Nanobody replacements against a Streptomyces TetR family regulator

The target was a TetR family transcriptional regulator C-terminal domain-containing protein from Streptomyces.

Target sequence: MPSRQACAGETELRPAVGKSFHAFWDGVQASPGEQLAGYELVHYALRQAGMEKLARRQYRHYLDVHEDLVTDIAEQTGVRWTVPGPVLARCLNSVLDGLTMCWLIDRDTESNRAVLDLTGRHLETLAVSRADVLSA

Starting nanobody, numbered sequentially: DVQLVESGGGVVQPGGSLRLSCVASGYISSFILLGWYRQAPGKEREKVAHIYVFGITRYADSAKGRFTISRDESKNTVYLQMNSLRPEDTAAYYCRAVNWFPPQEYWGQGTLVTVSS

A model of the two together, with the target as the first chain:
Amino acid sequence: MPSRQACAGETELRPAVGKSFHAFWDGVQASPGEQLAGYELVHYALRQAGMEKLARRQYRHYLDVHEDLVTDIAEQTGVRWTVPGPVLARCLNSVLDGLTMCWLIDRDTESNRAVLDLTGRHLETLAVSRADVLSA
Amino acid sequence: DVQLVESGGGVVQPGGSLRLSCVASGYISSFILLGWYRQAPGKEREKVAHIYVFGITRYADSAKGRFTISRDESKNTVYLQMNSLRPEDTAAYYCRAVNWFPPQEYWGQGTLVTVSS
Repeated sequence: MPSRQACAGETELRPAVGKSFHAFWDGVQASPGEQLAGYELVHYALRQAGMEKLARRQYRHYLDVHEDLVTDIAEQTGVRWTVPGPVLARCLNSVLDGLTMCWLIDRDTESNRAVLDLTGRHLETLAVSRADVLSA
Repeated sequence: DVQLVESGGGVVQPGGSLRLSCVASGYISSFILLGWYRQAPGKEREKVAHIYVFGITRYADSAKGRFTISRDESKNTVYLQMNSLRPEDTAAYYCRAVNWFPPQEYWGQGTLVTVSS
């Protein structure tokens, strides 16, 4: 639709997570061939002698990106996660990775939307207001 | 593979402004994160700012209040508006893009910013 201020952030957790998941899914759907090629490269690296350390470093860096994401969303929306950031990052990565692969196989967008909604509701149960935490 | 091309660097006096641009060969909506990093001579590369695909931004302390990161999907470009420039901002500035799935990161070749009298 019409132009607006670029890049306005969400200030409440549920909408921010929802917008994040929507943007994630739009990105995946825009480039399915690129998604598949990336999986092929990872699988190749895991089988190729001498490339295991590179694959592990790339994966570690990627998990750091997820951890930064959940940290930035929490700060922007005024919440604190009740589980460790690295655990949350791995959980999120696992869900999104699985959804991507499933969709590459069957193109079932509706099921993936339902899982993203379920995941967003679950994430909300893992967050508390930072004001509440500070009084503890 | 993804190509990132930076432009807009140059020589400017203290207090001046520059706008850096980074044009991507693929859709920028496909990256979870876009950002600007810089490396001054003899120093480690450091984050300046990043912007998520959903619009949330984050700035290094040294950039807050002076620099603005933005994105324009119609031009497939991410920008860094740099105001109130200081000699300490002199560095090579690099664009970074992070693909979410599969996980990959890409870097541009850099554009030089020099702030001097």

All structures and binding outcomes here were predicted by computer, not measured.

1. The first mutant combined I51L in CDR2 with N99I and P103I in CDR3. Ile51 had no stable target contact, Asn99 grazed target Tyr62, and Pro103 rested against it. The mutant scored below the starting design, which remained the baseline. It could not be placed reliably on the target, leaving the cause unclear.

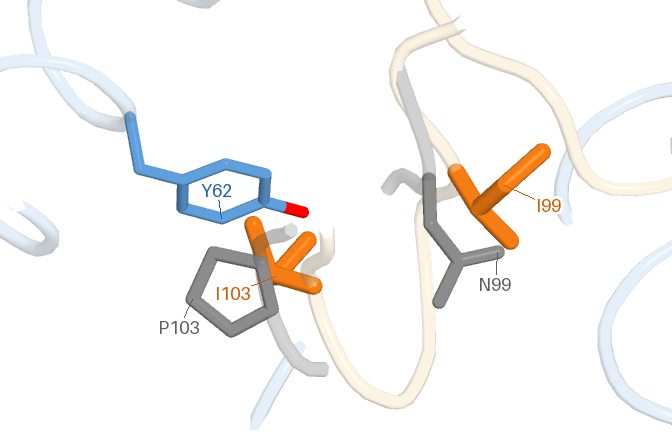
P103I and N99I near target Tyr62, overlaid on the baseline's pose, with old side chains gray, new ones orange and target residues blue. Throughout, dashed lines are the polar contacts of just the one model drawn; the text goes by what most predictions agree on, which may be fewer bonds.

2. Y52W replaced a CDR2 tyrosine that lay against target Leu69 and Asp72, hydrogen bonding to Asp72 and the Asp68 and Leu69 backbone. It was predicted to improve binding greatly and became the baseline. The pose shifted: Trp52 covered target Val65, Asp68, Leu69 and Asp72, and binder Arg58 traded a salt bridge with Glu75 for one with Asp68. The indole probably helped by covering more helix while still hydrogen bonding to Asp72.

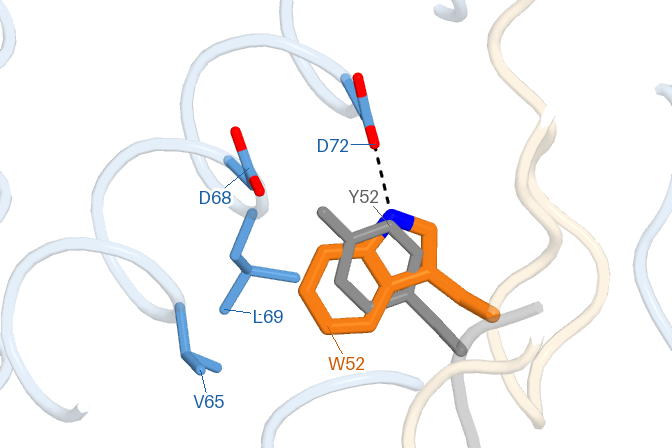
Y52W with target Val65, Asp68, Leu69 and Asp72.

3. W100K, F101S and P103L changed CDR3 together. On the target, Trp100 had touched Phe24, Val65, His66 and Leu96, Phe101 had touched Gln35, and Pro103 had touched His61 and Tyr62. The mutant scored far above the baseline and replaced it. Lys100 met Gly27, while Ser101 met Gly27 and Val28 and hydrogen bonded to Ser31 and Gln35. Leu103 nestled against Phe24, Tyr62 and Val65, with a backbone hydrogen bond to His61. Leucine may have taken over tryptophan's hydrophobic role, though no replacement was tested alone.

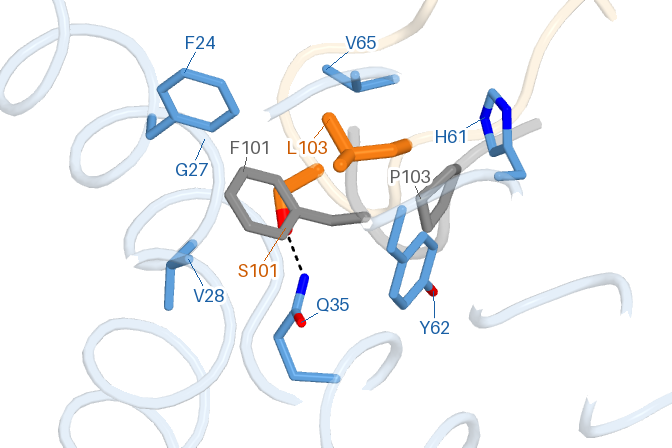
F101S and P103L with target Phe24, Gly27, Val28, Gln35, His61, Tyr62 and Val65.

4. W52F, I56S and R58E all fell in CDR2. Trp52 now spanned target Phe24, Val65, Asp68, Leu69 and Asp72, Ile56 touched Asp72, Ile73 and Gln76, and Arg58 formed salt bridges with Asp68 and Asp72. The set was predicted to be severely damaging, and no dependable pose emerged. Lost hydrophobic surface and a glutamate facing aspartates were both plausible causes.

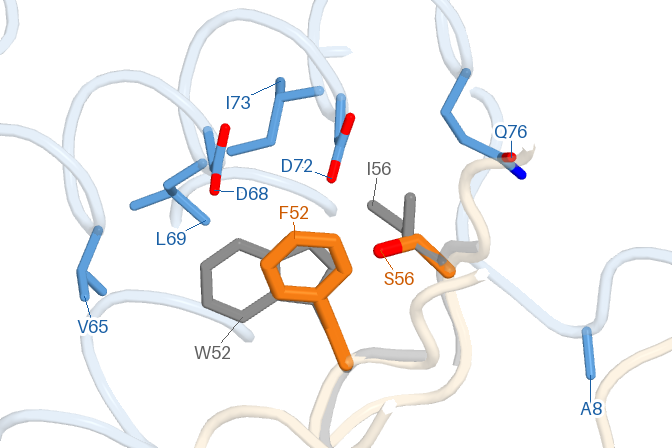
W52F and I56S overlaid on the baseline's pose, with target residues including Asp68, Leu69, Asp72 and Gln76.

5. Next came G55E, T57W and S101K. Gly55 had brushed target Ala8 and Gly9, Thr57 had brushed Cys7, and Ser101 had touched Gly27 and Val28 and bonded to Ser31 and Gln35. This mutant scored far below the baseline. Glu55 gained a salt bridge with target Lys19 and Trp57 reached Gln76, but Lys101 only leaned on Gln35, and binder Arg58 let go of Asp68. The lost polar bonds may have outweighed the gains.

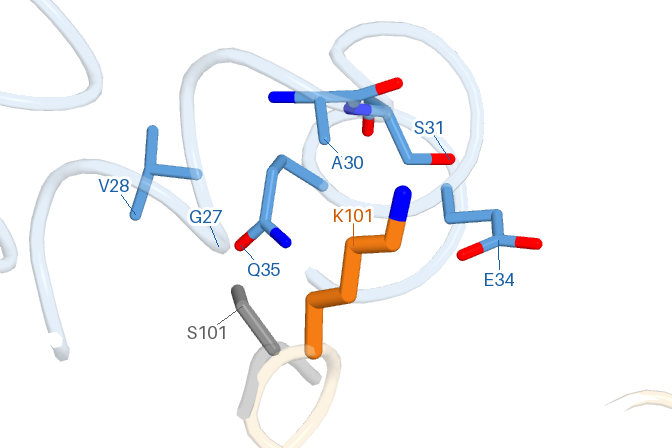
S101K with target residues including Gly27, Val28, Ser31 and Gln35.

6. W52F alone replaced the tryptophan that spanned the hydrophobic patch and hydrogen bonded to target Asp72. It was predicted to impair binding sharply, leaving no reliable pose. Phenylalanine is smaller and lacks a side-chain hydrogen bond donor, and either difference could have mattered. This replacement could by itself account for the fourth mutant's result.

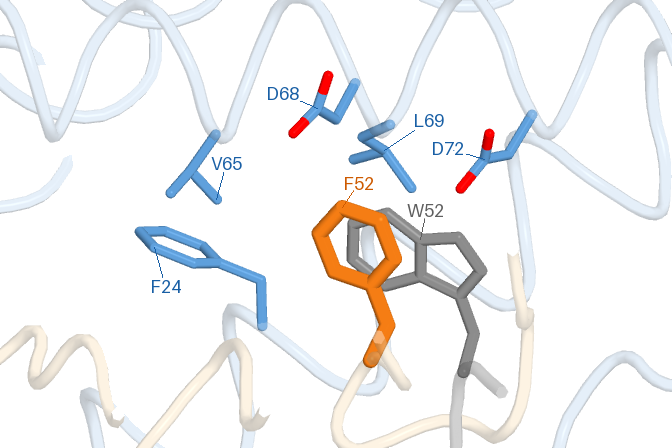
W52F with target Phe24, Val65, Asp68, Leu69 and Asp72.

7. W52R changed the same tryptophan, alongside P102T at a CDR3 proline touching target Glu34. The pair scored well below the baseline, a large drop. Thr102 kept its contact and Arg52 formed a salt bridge with Asp72, but position 52 lost Phe24, Val65 and Asp68. Charge pairing apparently could not substitute for a broad ring, although P102T may have contributed.

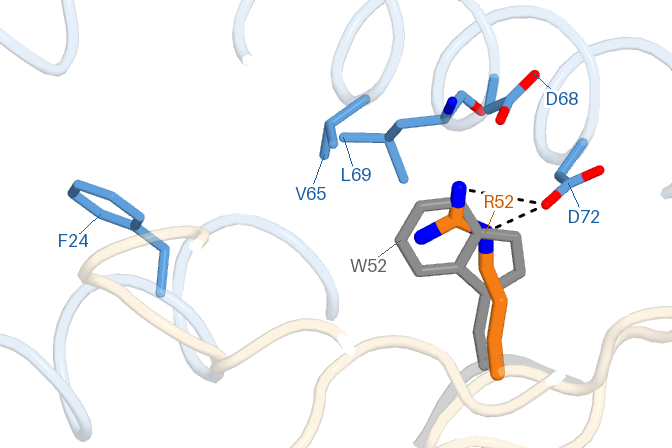
W52R with target Phe24, Val65, Asp68, Leu69 and Asp72.

8. G55S added a side chain where CDR2 skimmed target Ala8 and Gly9. It was predicted to be highly damaging. Ser55 grazed Cys7 and Ala8, while binder Ser101 lost Gly27, Val28 and Ser31. Local contacts offered little explanation, but the loop may have needed a backbone conformation that favors glycine.

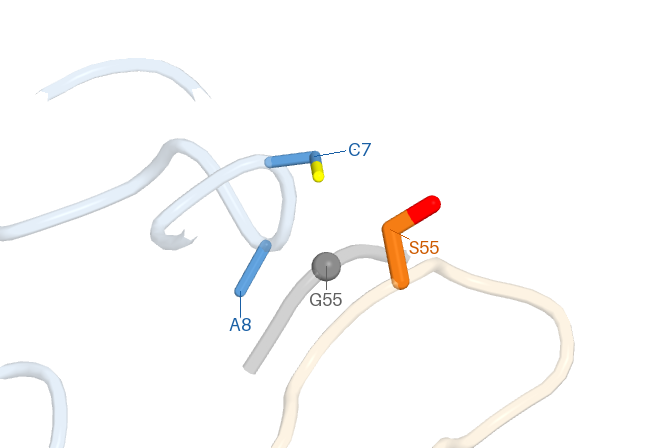
G55S with target Cys7 and Ala8.

9. I32L altered a CDR1 residue lying against target Ala23 and Phe24. The replacement was predicted to be tolerated, scoring about level, and the baseline was kept. Leu32 only brushed Ala23 and Val65. Binder Trp52 and Leu103 lost Phe24, but Ser101 picked it up and Lys100 reached Ala23, which perhaps compensated.

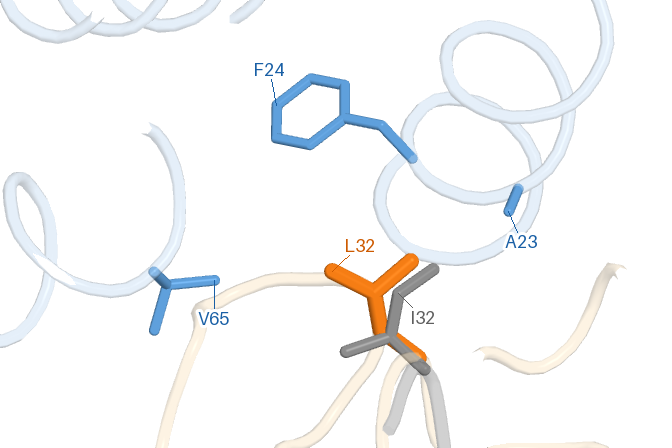
I32L with target Ala23, Phe24 and Val65.

10. F54W came with T57P and V98A. Phe54 in CDR2 had contacted target Lys19, Ser20, Ala23 and Leu69, whereas Thr57 only grazed Cys7 and Val98 grazed His61 and Val65. Binding was predicted to be badly impaired, and the model found no convincing pose. An oversized ring or a proline distorting the CDR2 backbone could have been responsible.

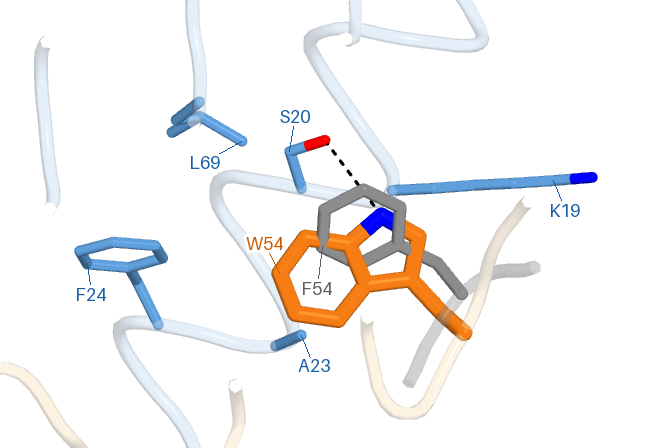
F54W with target Lys19, Ser20, Ala23, Phe24 and Leu69.

11. R96Y replaced an arginine at the base of CDR3 that just reached target His61. It scored far below the baseline. Tyr96 made no lasting contact and the pose shifted, with binder Phe54 engaging Ala6 and Cys7, Ile32 losing Ala23 and Trp52 losing Phe24. Arg96 may have mattered indirectly by supporting CDR3.

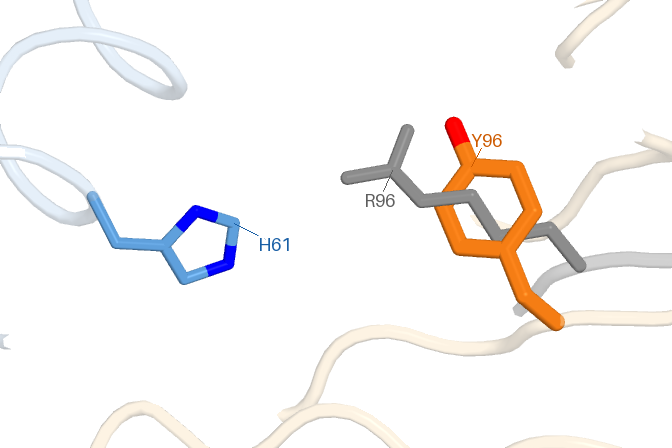
R96Y with target His61.

12. F54P, P102L and E105D were combined. Phe54 had covered target Lys19, Ser20, Ala23 and Leu69, Pro102 had touched Glu34, and Glu105 had touched His61. The combination was predicted to impair binding. Leu102 added Gln35, but Pro54 kept only Lys19 and Ser20, Asp105 scarcely reached His61, and binder Lys47 lost its salt bridge with Asp68. The shorter side chains at 54 and 105 were plausible causes.

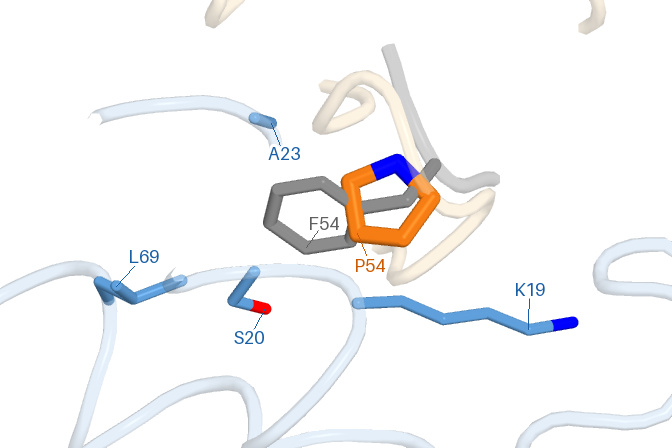
F54P with target Lys19, Ser20, Ala23 and Leu69.

13. T57I was paired with P102L, replacing residues that respectively grazed target Cys7 and rested on Glu34. The pair was predicted to be advantageous and became the baseline. Ile57 made no stable contact, while Leu102 lay against Glu34 and Gln35. Binder Ser101 left Gly27, Val28 and Ser31 and hydrogen bonded to Glu34 and, through its backbone, Gln35. A better-seated CDR3 was a likely explanation, though neither replacement was isolated.

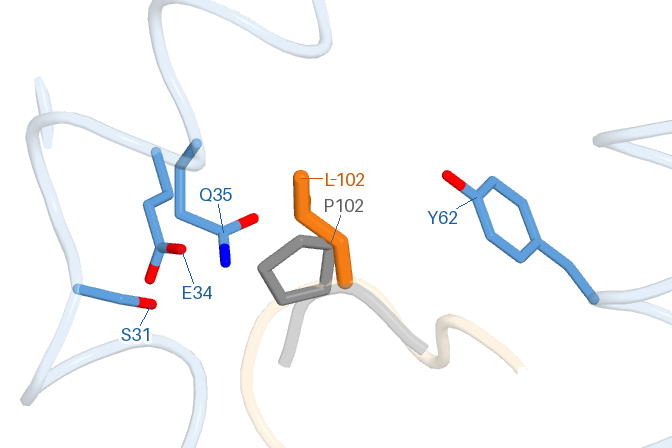
P102L with target Ser31, Glu34, Gln35 and Tyr62.

14. V98I enlarged a CDR3 residue in faint contact with target His61. The mutant scored on a par with the baseline and was not carried forward. Ile98 merely brushed His61 and Val65, so the extra methyl group probably buried little.

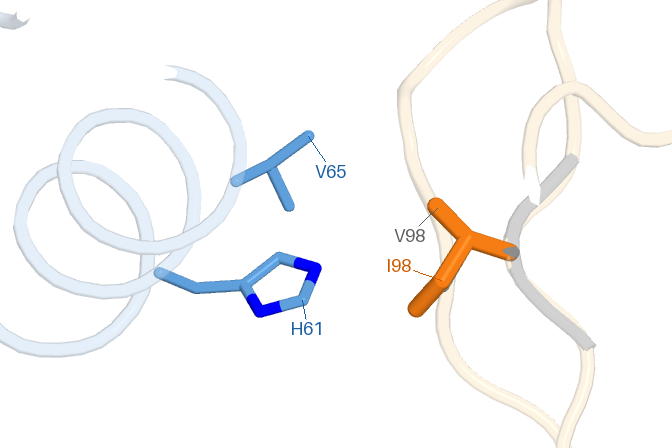
V98I with target His61 and Val65.

15. I32V, F54L and I57V each shortened a side chain. Ile32 had touched target Ala23 and Phe24, Phe54 had touched Lys19, Ser20, Ala23 and Leu69, and Ile57 had no stable partner. Together they were predicted to be very damaging. Val32 and Leu54 both lost Ala23, and Leu54 also lost Leu69, suggesting an underfilled hydrophobic patch.

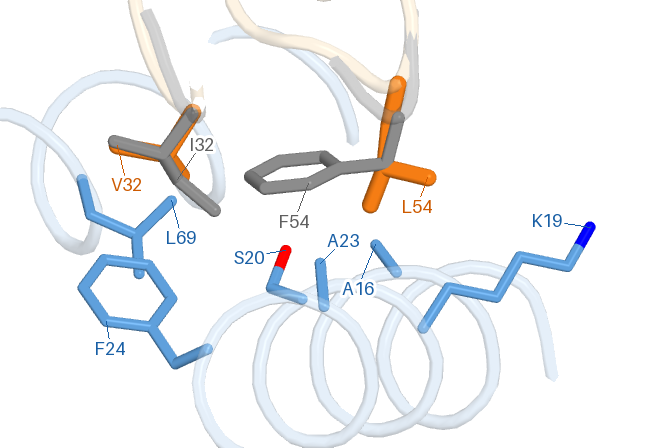
F54L and I32V with target residues including Lys19, Ser20, Ala23, Phe24 and Leu69.

16. F54V, R58K and L103G changed the ring between target Lys19 and Leu69, the arginine bridging Asp68 and Asp72, and the leucine against Phe24, Tyr62 and Val65. The mutant scored far below the baseline. In a shifted pose, Val54 retained only Lys19, Lys58 paired with Glu75 instead, and Gly103 hardly reached His61 and Tyr62. Any of these losses could have contributed.

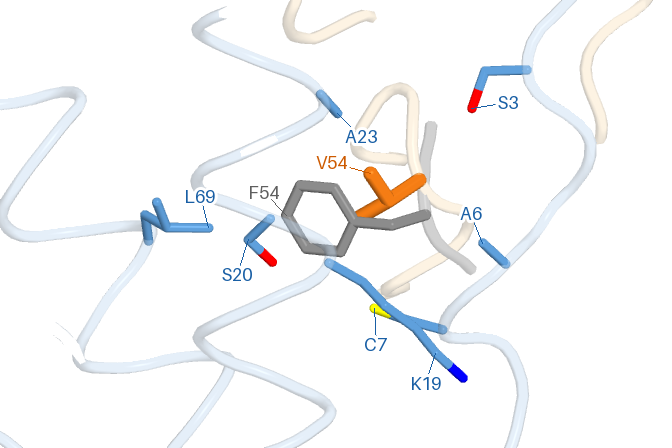
F54V with target residues including Lys19, Ser20, Ala23 and Leu69.

The best design was mutant 13, carrying Y52W, T57I, W100K, F101S, P102L and P103L. It scored far above the start, with a confidently predicted interface.

Final sequence: DVQLVESGGGVVQPGGSLRLSCVASGYISSFILLGWYRQAPGKEREKVAHIWVFGIIRYADSAKGRFTISRDESKNTVYLQMNSLRPEDTAAYYCRAVNKSLLQEYWGQGTLVTVSS

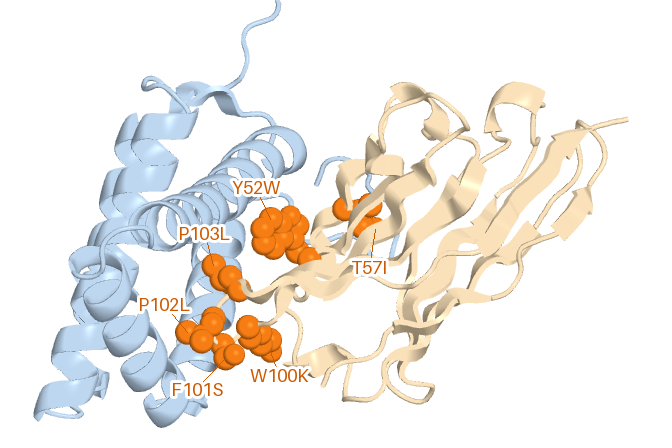
The final complex, with the target pale blue, the binder pale orange and side chains that differ from the start as orange spheres.

The predictions favored covering the target's hydrophobic patch of Ala23, Phe24, Val65 and Leu69. The clearest preference was for tryptophan at binder position 52, combining a broad ring with a hydrogen bond to target Asp72. Phe54 and Leu103 flanked it, and every mutant that replaced either scored lower, though always with other changes present. Binder Lys47, His50 and Arg58 complemented the acidic Asp68 and Asp72, while Ile56 covered Ile73 and Gln76. In CDR3, the favored combination put Lys100 beside target Gly27, with a small polar Ser101 and an aliphatic Leu102 against Glu34 and Gln35.

Conservative aliphatic replacements were tolerated at binder positions 32 and 98. The predictions argued against shrinking the main hydrophobic side chains or replacing Gly55 or Arg96, even though those two residues had little direct contact with the target.